Engineer: The site features an isoleucine set between two glutamates at the very end of the target chain. The target is a PepSY domain-containing protein from Planctomycetia: MRAIVAALALAVAVGCGGEKGGKESVPLEQVPANVMTVAKEKLPGVTFDRAWRKKNGEFEVSGKDKKGKIREIDITPDGTVTEIE

The binder is a nanobody, numbered sequentially, which starts as: DVQLVESGGGSVQAGGSLRLSCAASGKLEDENIVGWFRQAPGKEREGVAAGVPALGKTYYADSVKGRFTVSLDNAENTVYLQMNSLKPEDTALYYCAASERYRPGVLSESRYKYWGQGTQVTVSS

Analyst: That is target Ile84, a hydrophobic side chain on a charged strand. All structures and changes in binding here are computed, and none is confirmed by measurement. Each variant is compared with the template, the best design so far. The starting nanobody has no reliably placed position on the target.

Engineer: What about binder leucine 55 to isoleucine in CDR2, with tyrosine 102 to tryptophan in CDR3?

Analyst: The predicted effect is negative. One edit moves a branch point and the other enlarges a ring, but neither template nor variant docks reliably, so contacts cannot explain it.

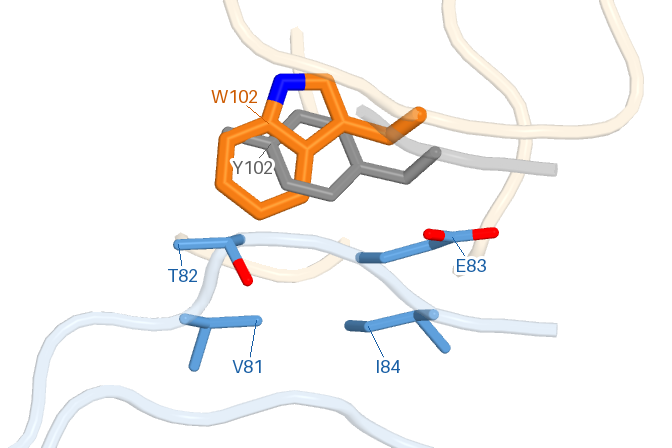
Tyrosine 102 to tryptophan near target Val81, Thr82, Glu83 and Ile84, with the old side chain gray, the new one orange and target residues blue. The close-ups each come from a single predicted structure, whose polar contacts are dashed; the text counts only contacts that most of the models share.

Engineer: And leucine 55 to phenylalanine, with tyrosine 102 to methionine?

Analyst: This is computed to be unfavorable. CDR2 gains a ring and CDR3 loses one, and the placement remains uncertain.

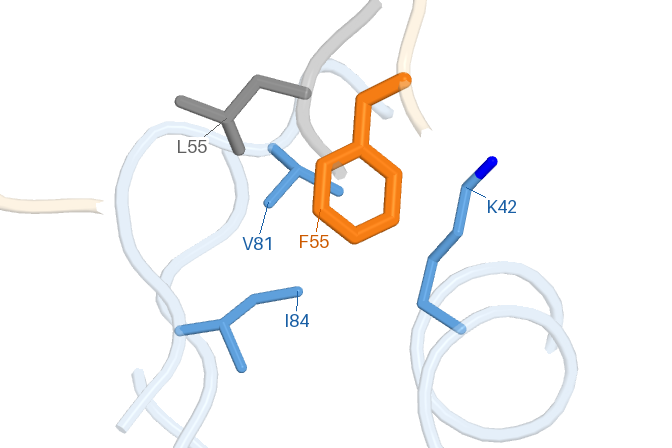
Leucine 55 to phenylalanine near target Lys42, Val81 and Ile84, with the old binder laid onto the new pose.

Engineer: Glutamate 29 to methionine in CDR1, plus leucine 55 to glycine?

Analyst: The predicted effect is negative. Removing a charge and a hydrophobic side chain yields no dependable complex, so the starting design remains the template.

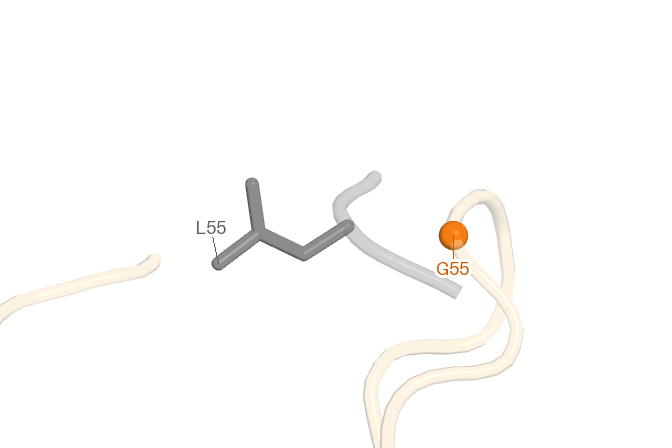
Leucine 55 to glycine, with the old binder laid onto the new pose and no target residue close enough to draw.

Engineer: What of asparagine 32 to glutamate in CDR1, with proline 104 to leucine and arginine 111 to lysine in CDR3?

Analyst: The predicted effect is strongly positive, and this becomes the template. A defined interface appears. Binder Glu32 forms a salt bridge with target Arg71 and rests against Ile84. Binder Leu104 lies against target Thr82, and their backbones hydrogen-bond, while binder Lys111 makes no lasting contact. Glutamate supplies a charge that asparagine lacks, and leucine has the backbone NH that proline lacks. Either could help, but the three edits share the credit.

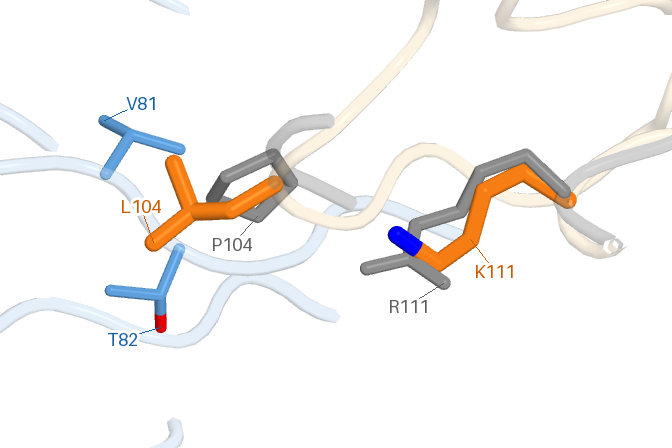
Proline 104 to leucine and arginine 111 to lysine, with target Val81 and Thr82.

Engineer: From there, aspartate 30 to asparagine in CDR1 and leucine 55 to valine?

Analyst: That is computed to be strongly unfavorable. Binder Leu55 reaches target Lys42, Val81 and Ile84, whereas the shorter valine keeps only Val81. Binder Asn30 also loses the glancing contact that aspartate has with target Lys69. Reduced hydrophobic coverage is a plausible cause, though the lost charge may contribute.

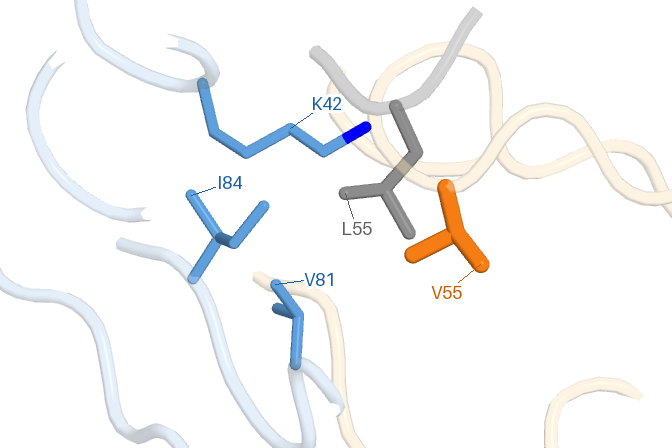
Leucine 55 to valine beside target Lys42, Val81 and Ile84.

Engineer: Leucine 55 to glutamate, with arginine 101 to tyrosine and leucine 104 to isoleucine in CDR3?

Analyst: The predicted effect is strongly negative, and the docking becomes unreliable. In the template, binder Arg101 lies along target Glu83 and Glu85, forming a salt bridge with Glu83 that tyrosine cannot make. Glutamate at 55 would also bring charge to a largely hydrophobic patch, and isoleucine reshapes the side chain beside target Thr82. Any of these could matter.

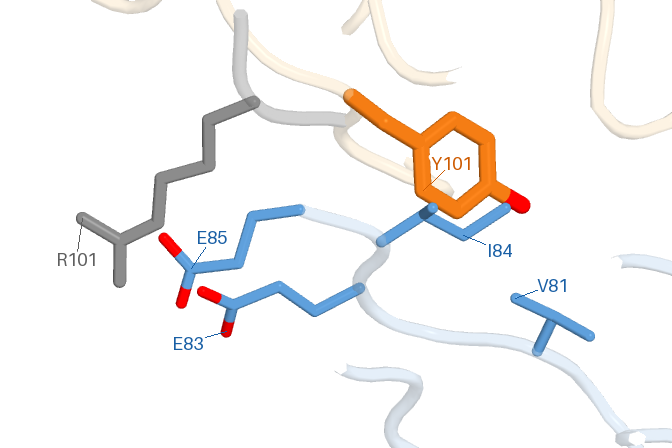
Arginine 101 to tyrosine near target Val81, Glu83, Ile84 and Glu85, with the variant laid onto the template's pose.

Engineer: How about leucine 55 to phenylalanine, with arginine 103 to serine in CDR3?

Analyst: It is computed to be strongly unfavorable, with no trustworthy placement. Binder Arg103 rests against target Glu83 in the template, and serine has neither its reach nor its charge. A rigid ring may also fit poorly where Leu55 sits.

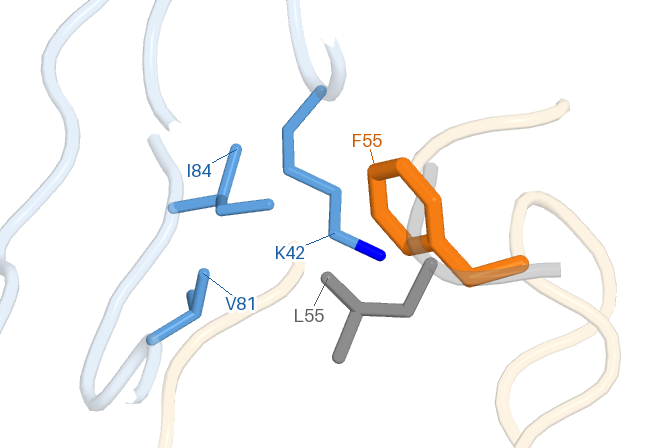
Leucine 55 to phenylalanine beside target Lys42, Val81 and Ile84.

Engineer: Alanine 54 to glutamine in CDR2, and leucine 104 to threonine?

Analyst: The predicted effect is negative. Binder Ala54 only grazes target Lys42 and Ile84, while glutamine settles against Ile84. Threonine at 104 keeps both the contact and the backbone hydrogen bond with target Thr82. However, the unedited binder Glu32 loses its hold on Arg71 and Ile84, perhaps because the larger glutamine crowds it out.

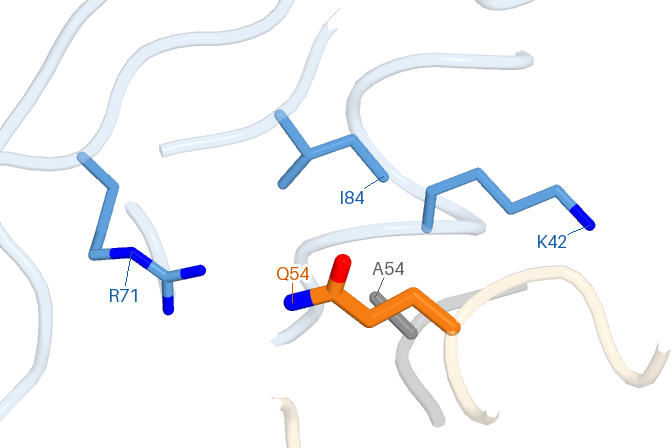
Alanine 54 to glutamine among target Lys42, Arg71 and Ile84.

Engineer: Glutamate 29 to aspartate, with tyrosine 102 to phenylalanine?

Analyst: The pair is computed to be strongly unfavorable, and the pose becomes uncertain. Binder Tyr102 runs along the target from Val81 to Ile84, with a backbone hydrogen bond to Ile84. Phenylalanine removes only its hydroxyl, and binder Glu29 has no lasting contact to lose, so the contacts do not explain so large a drop.

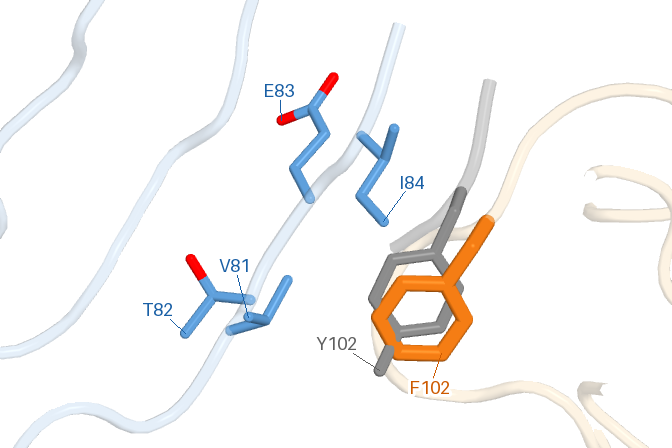
Tyrosine 102 to phenylalanine beside target Val81, Thr82, Glu83 and Ile84.

Engineer: Aspartate 30 to asparagine, glutamate 32 to leucine and leucine 104 to lysine?

Analyst: Here the predicted effect is negative. Binder Leu32 still meets target Ile84 but cannot pair with Arg71. Binder Lys104 only brushes target Thr82, without the backbone hydrogen bond, and Asn30 gives up the faint contact with target Lys69. These losses cannot be weighed separately.

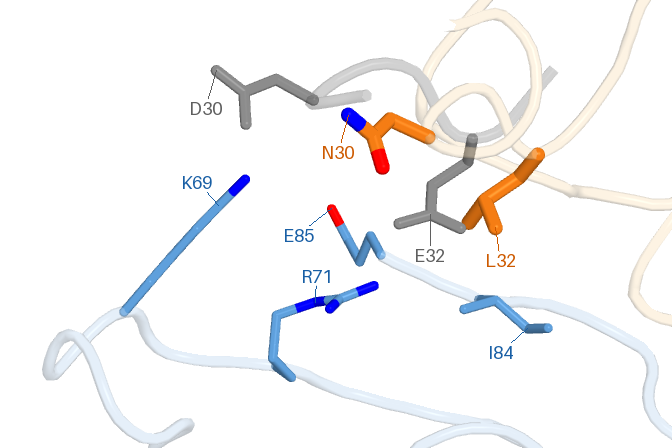
Glutamate 32 to leucine and aspartate 30 to asparagine, with target Lys69, Arg71, Ile84 and Glu85.

Engineer: What if the edits are leucine 55 to asparagine and tyrosine 102 to asparagine?

Analyst: The predicted effect is strongly negative, and the binder has no dependable placement. Both original side chains cover target Val81 and Ile84, and small polar amides are probably poor partners for that hydrophobic surface.

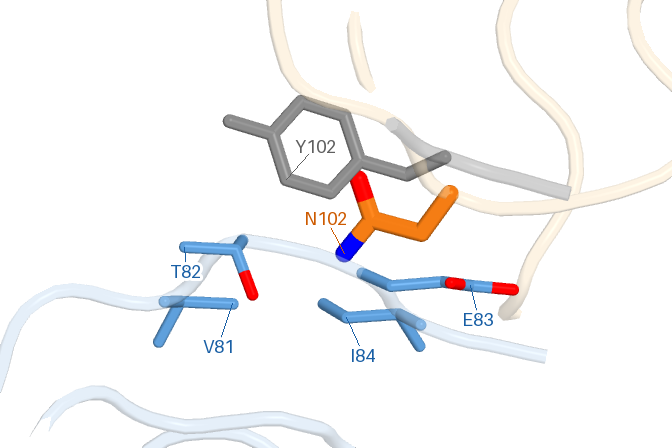
Tyrosine 102 to asparagine near target Val81, Thr82, Glu83 and Ile84, with the variant laid onto the template's pose.

Engineer: Glycine 105 to asparagine and serine 108 to aspartate, both in CDR3?

Analyst: This is computed to be favorable, and the variant becomes the template. Neither position touches the target steadily before or after, so contacts offer no explanation. Replacing a flexible glycine might steady the loop, but that is conjecture.

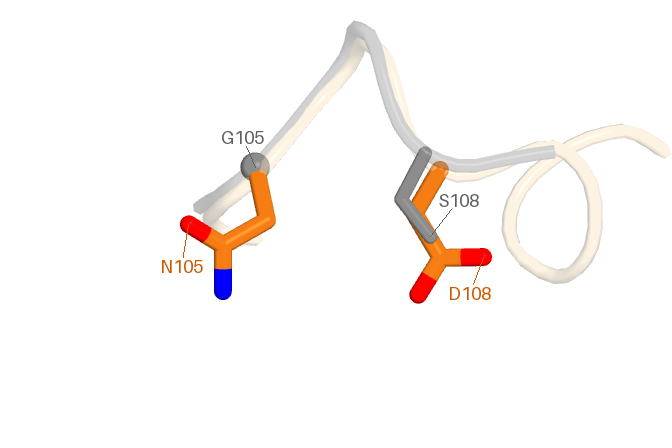
Glycine 105 to asparagine and serine 108 to aspartate, with no target residue close enough to draw.

Engineer: Glutamate 31 to phenylalanine and isoleucine 33 to valine, in CDR1?

Analyst: The predicted effect is positive, and both edits join the template. Again, neither old nor new residues make lasting target contact. They flank binder Glu32 and might influence how it is presented.

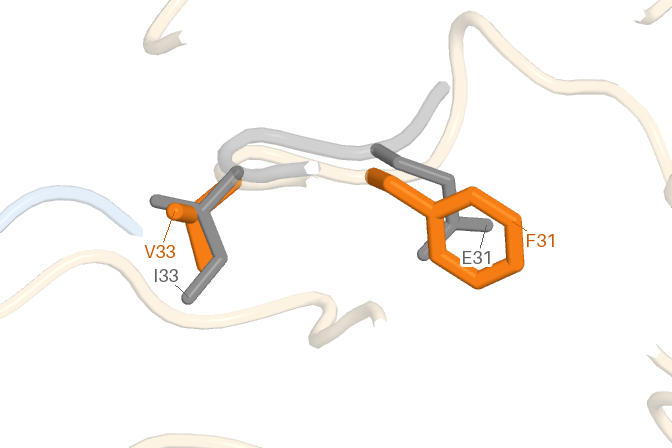
Glutamate 31 to phenylalanine and isoleucine 33 to valine, with no target residue close enough to draw.

Engineer: On that template, glutamate 32 to leucine with tyrosine 102 to phenylalanine?

Analyst: They are computed to be strongly unfavorable. Binder Phe102 keeps tyrosine's contacts, including the backbone hydrogen bond, and Leu32 still touches target Ile84. The visible loss is the salt bridge to target Arg71, which suggests that the charge at 32 matters. Yet both variants carrying Phe102 fare much worse, so the hydroxyl may matter too.

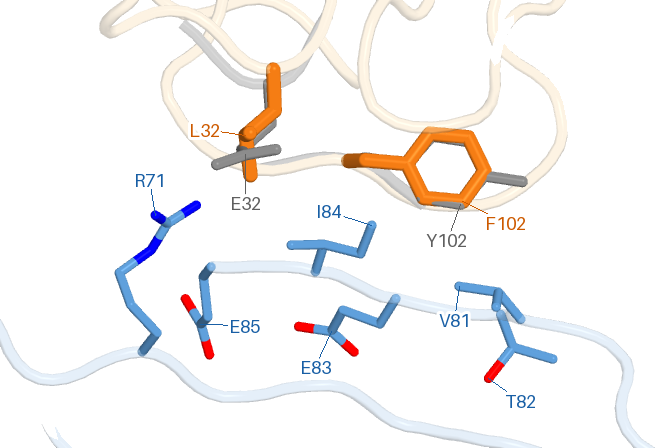
Tyrosine 102 to phenylalanine and glutamate 32 to leucine, with target Arg71 and Val81 through Glu85.

Engineer: And leucine 55 to isoleucine with tyrosine 102 to tryptophan, in this background?

Analyst: The predicted effect is strongly negative, and the defined pose disappears. Leu55 and Tyr102 share target Val81 and Ile84, and the replacements remain largely hydrophobic, so shape may count as much as chemistry there.

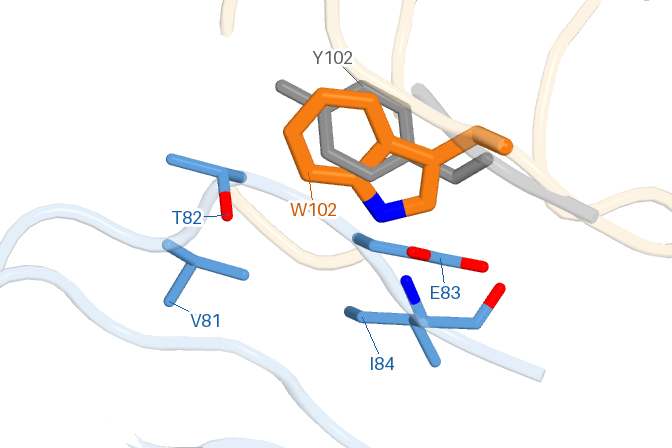
Tyrosine 102 to tryptophan beside target Val81, Thr82, Glu83 and Ile84.

Engineer: Glutamate 100 to valine and arginine 103 to phenylalanine, in CDR3?

Analyst: That is computed to be strongly unfavorable. Binder position 100 skims target Ile84 and Glu85 either way. Phe103 gives up arginine's contact with target Glu83 and merely grazes Thr82. Binder Arg101 gains a salt bridge to Glu85 but no longer lies snugly against Glu83. Poorer coverage of Glu83 may outweigh the new pairing.

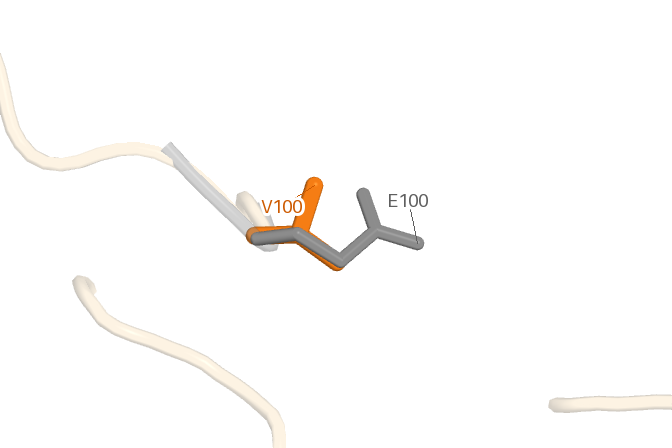
Glutamate 100 to valine, with no target residue close enough to draw.

Engineer: Which design is best overall?

Analyst: The template carrying Phe31, Glu32, Val33, Leu104, Asn105, Asp108 and Lys111. It is predicted to bind far better than the start, with a confidently modelled interface: DVQLVESGGGSVQAGGSLRLSCAASGKLEDFEVVGWFRQAPGKEREGVAAGVPALGKTYYADSVKGRFTVSLDNAENTVYLQMNSLKPEDTALYYCAASERYRLNVLDESKYKYWGQGTQVTVSS

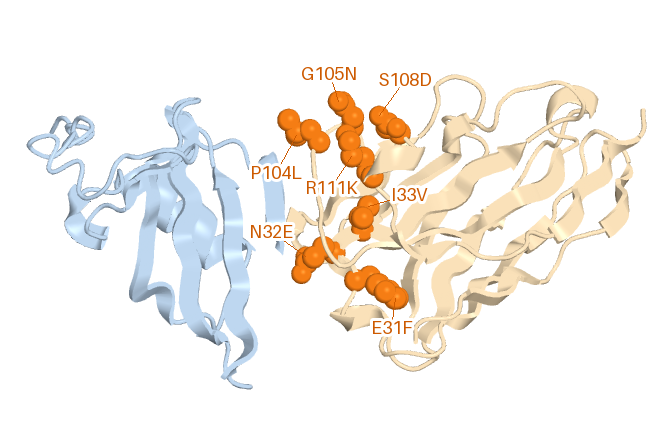
The final complex, with the target pale blue, the binder pale orange and side chains that differ from the start as orange spheres.

Engineer: So what does this target want from a binder?

Analyst: The predictions favor a CDR3 laid along the target's last strand. Binder Tyr102 spans Val81 to Ile84 and hydrogen-bonds to the Ile84 backbone, Leu104 rests on Thr82, and Arg101 and Arg103 meet acidic Glu83. They also favor leucine at binder 55 against target Lys42, Val81 and Ile84, and glutamate at 32 to pair with target Arg71. Binder Lys27 remains near the like-charged target Lys67, a possible weakness left untested.

Since the edits always come in groups, the cautions are inferences. The predictions disfavor changing the size, shape or polarity of binder 55 or 102, enlarging Ala54, returning proline to 104, and removing the charge at 32, 101 or 103.